# Mutating a minibinder against a Paenibacillus DUF4183 protein

The target is a DUF4183 domain-containing protein from Paenibacillus.

Target sequence: MPIPLPIPVPIPPGPGARSVTVVLNGGPRYPFVTQAYRVPFRPGLTVAEALAFTGAVRFGPSGNIVSVGGVFVGGNQVPYALRLNGRTVPLSLLYAPLQPGDTVEIQLF

Starting binder: DKSFFEQLVEEAIRQGRSPSVRERFLRYLEENGLDSSFLRSANTSPKDQRVLRVLADVFLKEEQ

Predicted starting complex, target first:
């Protein structure tokens, strides 16, 4: 929903809302990338969709990640890791569904 | 007591996979950096159980 200008909008009910956390971690080299996002949960939400929700992760035509926060990654460019709940996981998990309370992280090196 | 890893293996076998799925899944996990102490722990945390569940689901789907 677009955010309405100057008219107050009722705040949706907060504490019952289900979400996934996405962390972009630029490390010491790219501190301007570092930010956390709360992504609203829906059944079937995938790792890739949660990353896309941030607006800061760009995907190529084959579904691979090509940039994070404006930093080009992969191939011979900036290396990165995908993590789920603090554990490094393979990129095939990009299509895996999430659950409320999951944390997805991209760590740049 | 039965580790969460062994529970996932038993579930896969009940769903029709051969018993060899245990060794194949173990190899998959080790190739992705999950060490044997993590796999044998009787006290796998809920967050780690979640990671193992997702990895199992992806592994089994890719084998189809």
């Amino acid at each position: 929903m677009p955010i309405p200008l100057p008219i107050p909008v009722p705040i949706p009910p907060g504490p019952g809302a289900r979400s996934v956390t996405v962390v972009l971690n630029g490390g010491p080299r790219y501190p301007f990338v570092t930010q956390a996002y709360r992504v609203p949960f829906r059944p079937g939400l995938t790792v890739a969709e949660a990353l896309a929700f941030t607006g800061a992760v760009r995907f190529g035509p084959s579904g691979n990640i090509v940039s994070v926060g404006g930093v080009f990654v992969g191939g011979n460019q900036v290396p990165y890791a995908l993590r789920l709940n603090g554990r490094t996981v393979p990129l095939s998990l990009l299509y895996a569904p999430l659950q409320p309370g999951d944390t997805v992280e991209i760590q740049l090196f | 007591d039965k580790s969460f890893f062994e529970q996932l293996v038993e579930e896969a076998i009940r769903q029709g996979r051969s018993p060899s799925v245990r060794e194949r899944f173990l190899r998959y996990l080790e190739e992705n950096g999950l060490d044997s102490s993590f796999l044998r722990s009787a006290n796998t945390s809920p967050k780690d159980q979640r990671v193992l569940r997702v990895l199992a689901d992806v592994f089994l789907k890719e084998e189809q």

Nothing here was tested in an assay; every structure and every effect on binding is a model's prediction.

## 1. Positions 54 and 62

Q: Is the binder with Val54 to Ile and Glu62 to Ser predicted to beat the starting design?

A: No, it is predicted to be far worse. Ile54 keeps valine's contact with target Leu93 but loses Leu84, and Ser62 drops the hydrogen bond to target Tyr95. Binder Arg50 and Val51 also lose contacts, so the larger isoleucine may be unseating their shared helix.

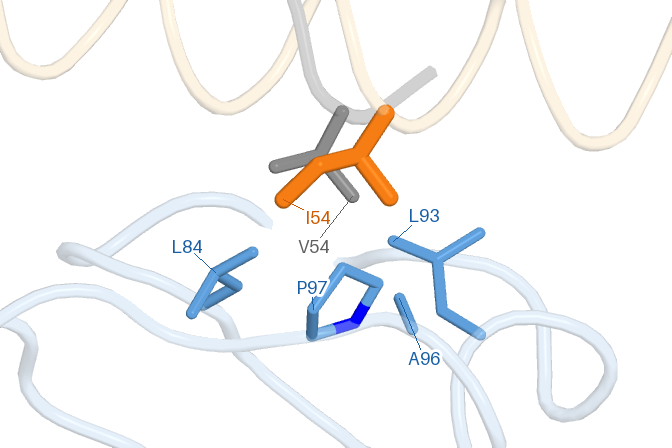
Val54 to Ile, with the old side chain gray, the new one orange, and target Leu84, Leu93, Ala96 and Pro97 blue. Throughout, dashed lines are the polar contacts of just the one model drawn; some don't hold up in repeat predictions, and the text doesn't count them.

## 2. Positions 28 and 50

Q: Do Tyr28 to Met and Arg50 to Thr improve predicted binding, or are they a liability?

A: They are a large liability, and no reliable complex emerges. Tyr28 only grazed the target, whereas Arg50 formed a salt bridge with its Asp102 and a hydrogen bond to its Pro97 backbone. Threonine may be too short to substitute, though either mutation could be responsible.

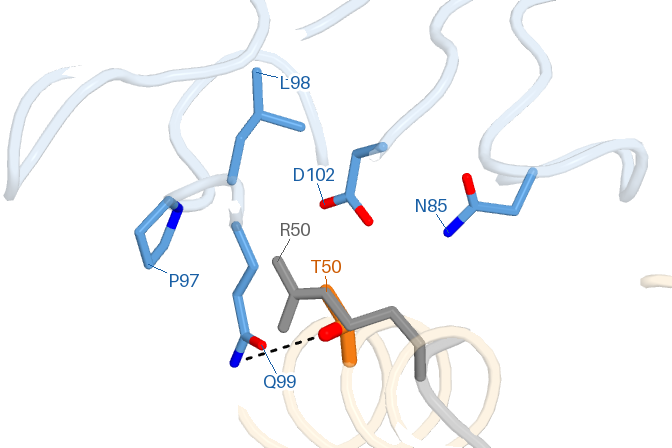
Arg50 to Thr, with target Pro97, Gln99 and Asp102.

## 3. Positions 34 and 57

Q: With Leu34 to Phe and Asp57 to Leu, would the modelled complex be more or less stable?

A: More stable, and this becomes the best design so far. Phe34, in a loop, rests against target Arg87 as leucine did. Asp57 had no lasting contact, but Leu57 meets target Pro97, and binder Val58 gains target Ser92. Covering the nonpolar proline ring plausibly helps, although the two mutations are not separated.

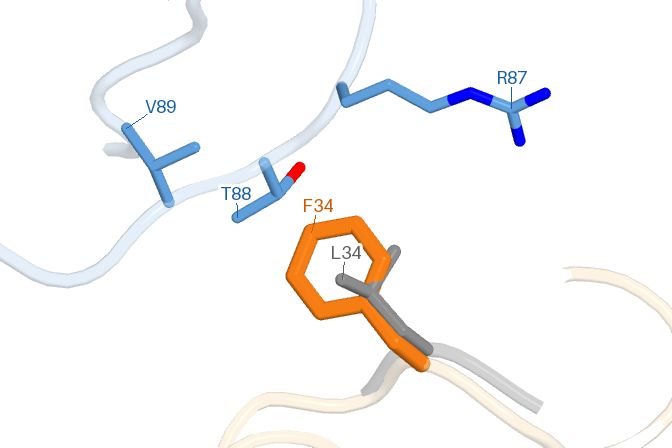
Leu34 to Phe, with target Arg87, Thr88 and Val89.

## 4. Positions 32 and 58

Q: Is the mutant with Asn32 to Tyr and Val58 to Thr predicted to be the better binder?

A: No, it is predicted to be much worse. Tyr32 extends its reach from target Pro90 to Thr88 and Val89, while Thr58 keeps Leu93 but loses Ser92. Binder Lys47, Val54 and Leu57 each give up an interaction too. The bulky ring may gain its contacts at the expense of the fourth helix, the main binding element.

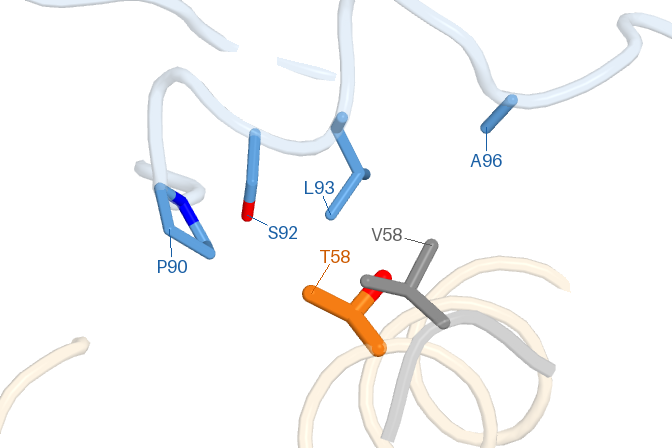
Val58 to Thr, with target Ser92 and Leu93.

## 5. Positions 34 and 48

Q: Are Phe34 to Tyr and Asp48 to Asn expected to help binding or hinder it?

A: They hinder it greatly. Tyr34 trades packing on target Arg87 for a hydrogen bond to the Thr88 backbone, and binder Leu55 loses target Leu93. At position 48, the salt bridge to Arg87 becomes a neutral hydrogen bond. Losing that charge pair is a likely cost, though it is not tested alone.

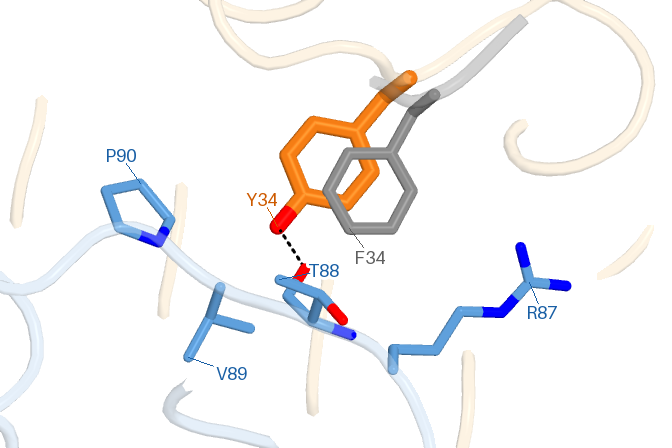
Phe34 to Tyr, with target Arg87 and Thr88.

## 6. Position 50

Q: If Arg50 to Asn goes in, is the predicted complex more or less stable?

A: More stable, making this the best design so far. Asn50 still lies against target Gln99, and a hydrogen bond replaces the salt bridge to Asp102. A positive charge is evidently unnecessary here; perhaps the compact amide reaches the same partners with less flexibility to give up.

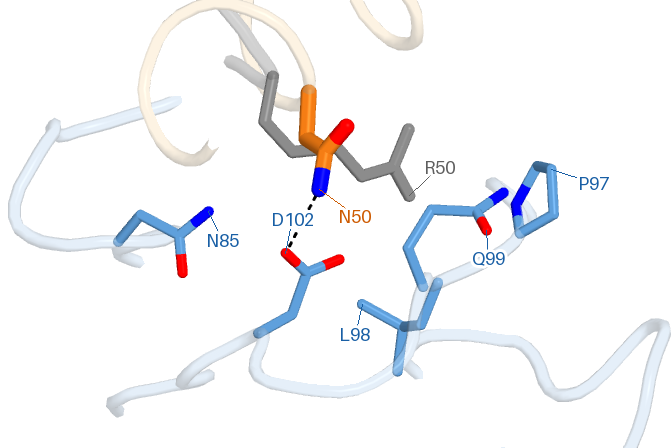
Arg50 to Asn, with target Gln99 and Asp102.

## 7. Positions 38 and 58

Q: Do Phe38 to Thr and Val58 to Ile give a better predicted binder?

A: No, a far worse one. Thr38, on the third helix, abandons phenylalanine's contact with target Arg87, and Ile58 keeps target Ser92 and Leu93 but loses Tyr95. The binder shifts: its Gly33 backbone bonds to Arg87 and its Leu55 leaves Leu93. The ring may have helped hold the original orientation.

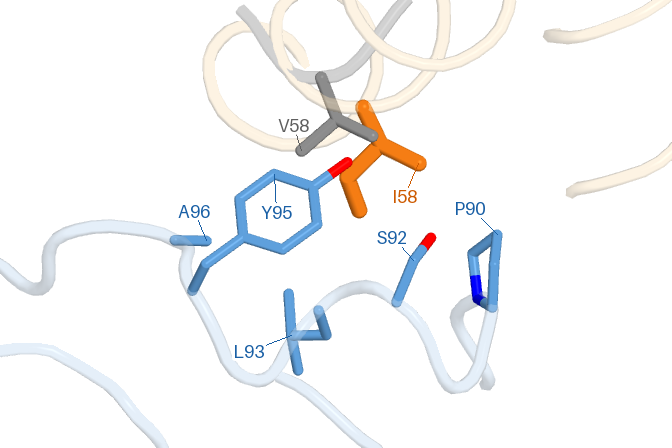
Val58 to Ile, with target Ser92, Leu93 and Tyr95.

## 8. Positions 34 and 55

Q: In the model, are Phe34 to Leu and Leu55 to Lys an asset or a liability?

A: A severe liability, leaving no dependable binding position. Phe34 only brushed the target, and leucine served there originally. Suspicion therefore falls on Lys55, which puts a charge where leucine lay against the target's nonpolar Pro90 and Leu93.

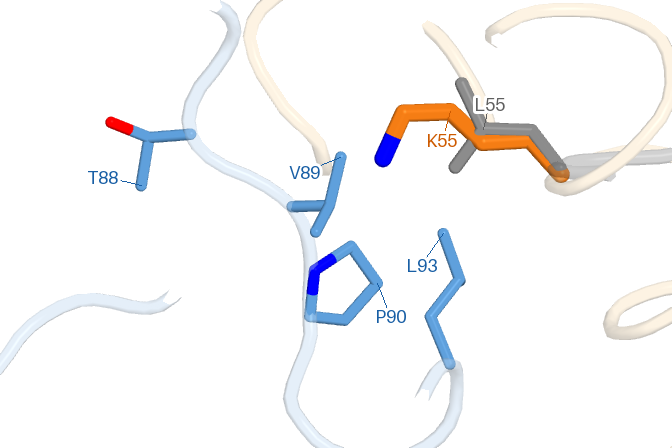
Leu55 to Lys, overlaid on the earlier pose, with target Pro90 and Leu93.

## 9. Positions 47 and 50

Q: Would Lys47 to Glu and Asn50 to Ala raise or lower the computed stability of the complex?

A: They lower it sharply, and the binder's placement becomes uncertain. Lys47 lay against target Asn85 and bonded to it through the backbone. Glutamate may be repelled by nearby target Asp102, while alanine cannot make Asn50's side-chain hydrogen bond to that residue.

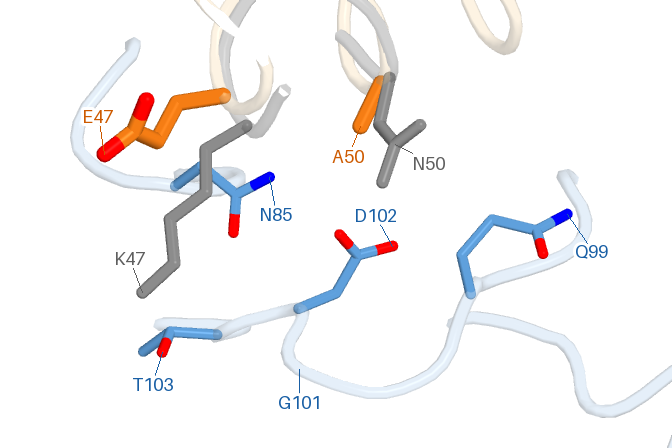
Lys47 to Glu and Asn50 to Ala, overlaid on the earlier pose, with target Asn85, Gln99 and Asp102.

## 10. Positions 28 and 50

Q: Is the mutant with Tyr28 to Lys and Asn50 to His predicted to bind better?

A: No, far worse. His50 preserves the contacts with target Gln99 and Asp102, while Lys28 loses tyrosine's light touch on Pro90, Ser92 and Leu93. Binder Leu57 and Lys61 lose their partners as well. Tyr28 may support the binding helix, but these contacts do not settle the cause.

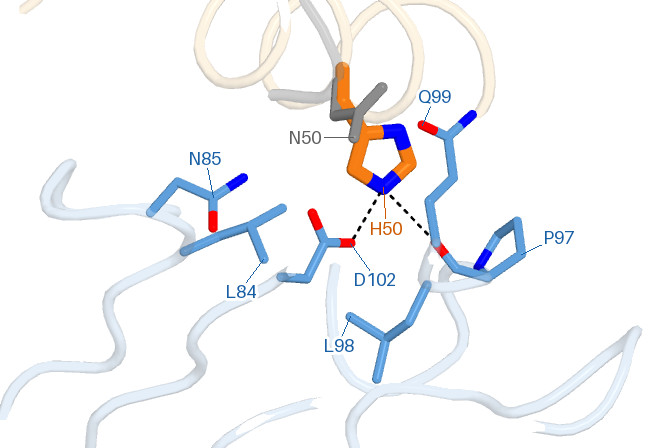
Asn50 to His, with target Gln99 and Asp102.

## 11. Positions 45 and 54

Q: Do Ser45 to Asn and Val54 to Ala improve or impair predicted binding?

A: They improve it, and both join the best design so far. Loop position 45 has no lasting target contact either way. Val54 pressed on target Leu93 and Ala96, whereas Ala54 just skims them and Leu84. A smaller side chain may let the helix settle better, though Asn45 could contribute indirectly.

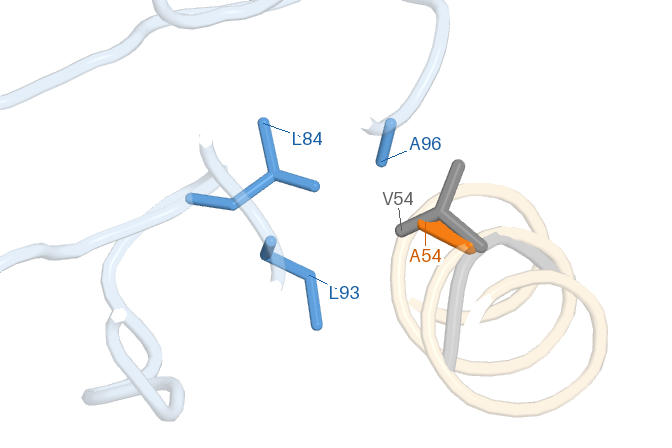
Val54 to Ala, with the old binder overlaid on the new pose beside target Leu84, Leu93 and Ala96.

## 12. Position 7

Q: With Gln7 to Asn, would the modelled complex gain or lose stability?

A: It is about equally stable, and Gln7 stays. Neither amide, on the binder's first helix, engages the target consistently, so shortening it probably changes little.

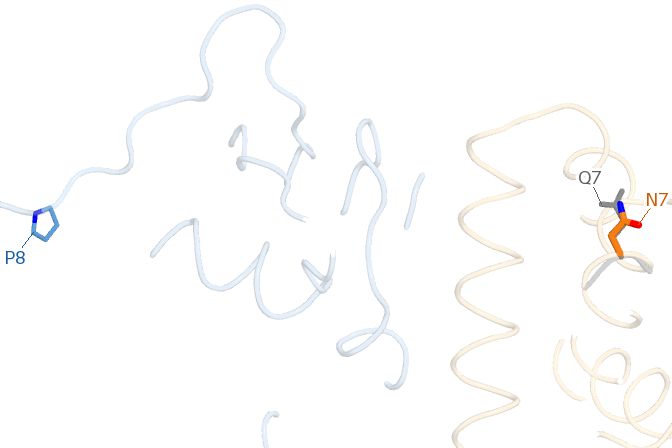
Gln7 to Asn, with target Pro8.

## 13. Positions 47 and 55

Q: Do Lys47 to Gly and Leu55 to Glu make a better predicted binder?

A: No, a much worse one, with no trustworthy docking. Glycine removes the side chain that lay on target Asn85 and reached the Gly101 backbone, and it may loosen the helix. Glutamate brings a charge to target Pro90 and Leu93. Either could suffice.

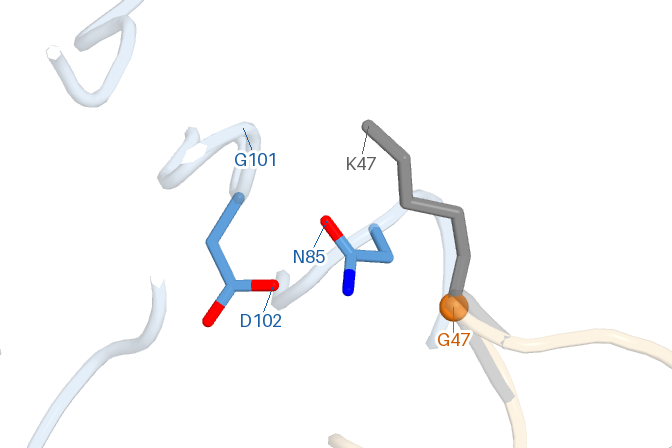
Lys47 to Gly, overlaid on the earlier pose, with target Asn85, Gly101 and Asp102.

## 14. Positions 54 and 57

Q: Are Ala54 to Glu and Leu57 to Lys predicted to be a benefit or a liability?

A: A liability. Glu54 presses on target Leu93, Ala96 and Pro97, while Lys57 hardly reaches the proline that leucine covered. The binder moves, bringing its Phe34 onto target Arg87 but losing contacts at Val51, Val58 and Lys61. Charges probably suit this nonpolar patch poorly.

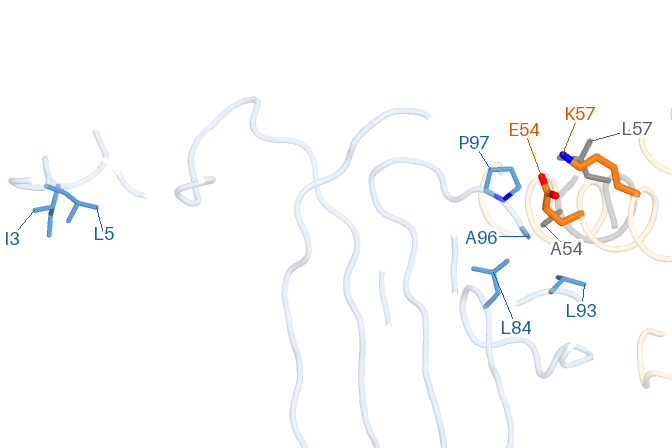
Ala54 to Glu and Leu57 to Lys, with target Leu93, Ala96 and Pro97.

## 15. Positions 14 and 50

Q: If Arg14 to Gly and Asn50 to Gly go in, is the computed complex more or less stable?

A: Far less stable. Position 14 has no persistent target contact before or after, but Gly50 forfeits asparagine's hold on target Gln99 and Asp102. Both glycines also sit in helices, which they may destabilize.

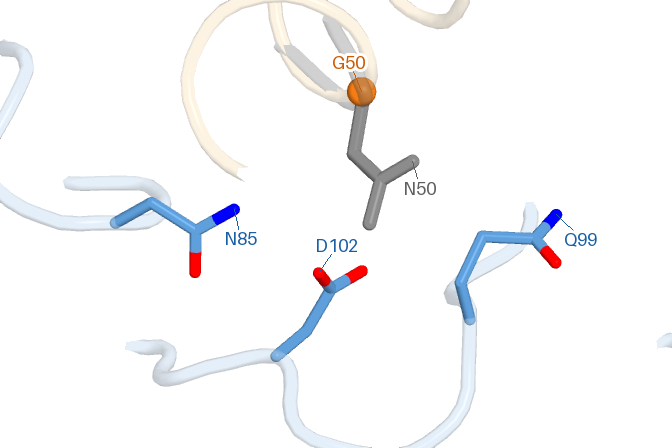
Asn50 to Gly, with target Gln99 and Asp102.

## 16. Position 51

Q: Is the Val51 to Tyr mutant predicted to be the better binder?

A: No, it is far worse, with no convincing bound arrangement. Val51 nestles among target Leu84, Asn85 and Arg87. This lone mutation suggests that the site has no room for an aromatic ring.

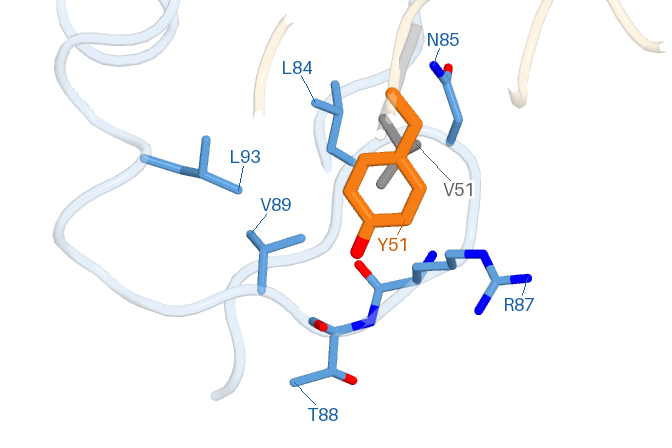
Val51 to Tyr, with target Leu84, Asn85 and Arg87.

## 17. Positions 34 and 54

Q: Do Phe34 to Asp and Ala54 to Val strengthen or weaken predicted binding?

A: They weaken it greatly, and the binder shifts. Asp34 forms no lasting contact, even with target Arg87 nearby, and Val54 packs only against target Leu93. Earlier designs accommodated valine, so losing the hydrophobic residue at 34 may account for much of the drop.

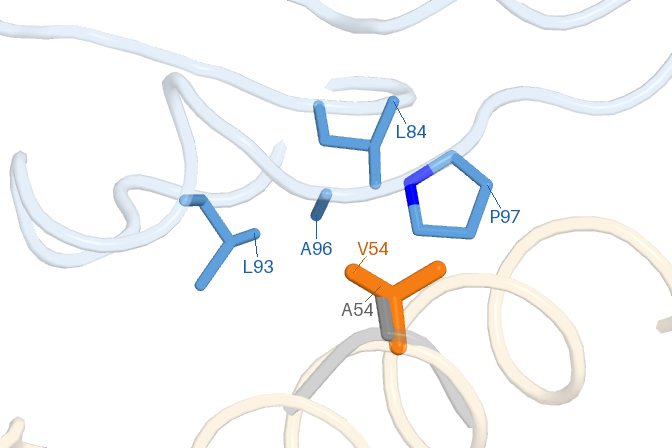
Ala54 to Val, with target Leu84, Leu93 and Ala96.

## 18. Position 58

Q: Would Val58 to Asn make the modelled complex more or less stable?

A: About equally stable, so Val58 remains. Asn58 keeps target Ser92 and Leu93 and adds a hydrogen bond to the serine. That may offset its lost contacts with target Tyr95 and Ala96, and the release of Tyr95 by binder Lys61 and Glu62.

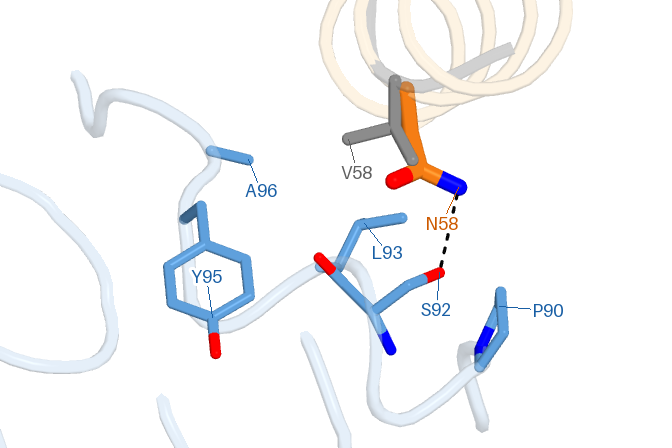
Val58 to Asn, with target Ser92, Leu93, Tyr95 and Ala96.

## 19. Position 62

Q: Is Glu62 to Ser, alone, predicted to give a better binder?

A: No, a comparable one, and Glu62 is retained. The hydrogen bond to target Tyr95 disappears at little apparent cost. This points toward Ile54 as the problem in the first mutant, although the background has since changed.

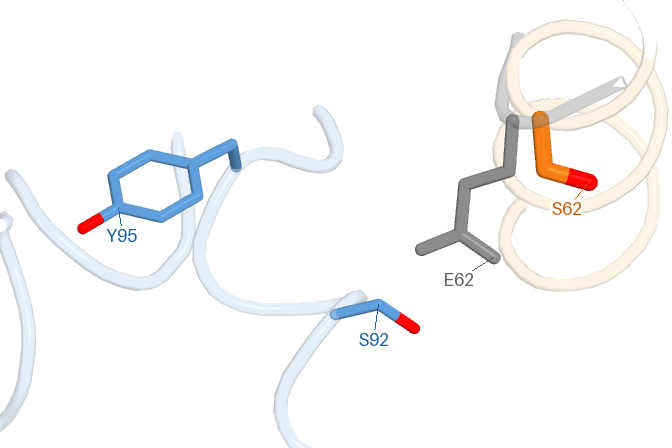
Glu62 to Ser, with target Ser92 and Tyr95.

## What the predictions favor

The best design overall is mutant 11, predicted to bind far better than the start. It carries Leu34 to Phe, Ser45 to Asn, Arg50 to Asn, Val54 to Ala and Asp57 to Leu.

Final binder: DKSFFEQLVEEAIRQGRSPSVRERFLRYLEENGFDSSFLRSANTNPKDQNVLRALALVFLKEEQ

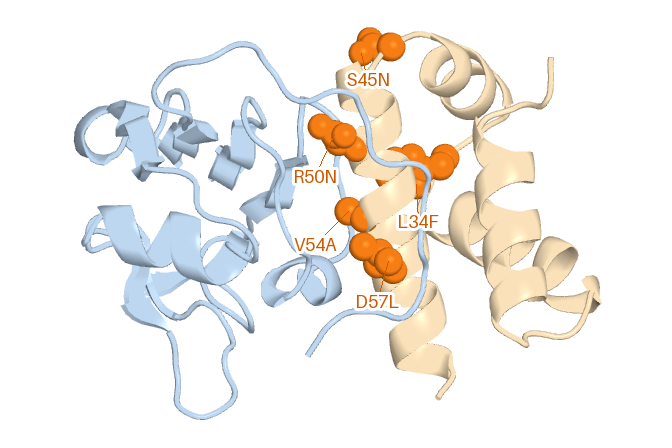
The final complex, with the target pale blue, the binder pale orange and the mutated side chains as orange spheres.

The binder's fourth helix carries most of the interface. The predictions favor compact Val51 against target Leu84, Asn85 and Arg87, small Ala54, Leu55 on target Pro90 and Leu93, and Leu57 on target Pro97. Around these, they favor Lys47 by target Asn85 and Gly101, Asn50 bonded to target Asp102, and both acidic Asp48 and aromatic Phe38 against target Arg87. Binder position 58 accepts valine or asparagine, and the bond from Glu62 appears dispensable.

The clearest thing to avoid is bulk at 51. Paired mutations also caution against charges at 54, 55 and 57, larger side chains at 32 and 54, glycine at 47 or 50, and giving up Tyr28 or Phe34.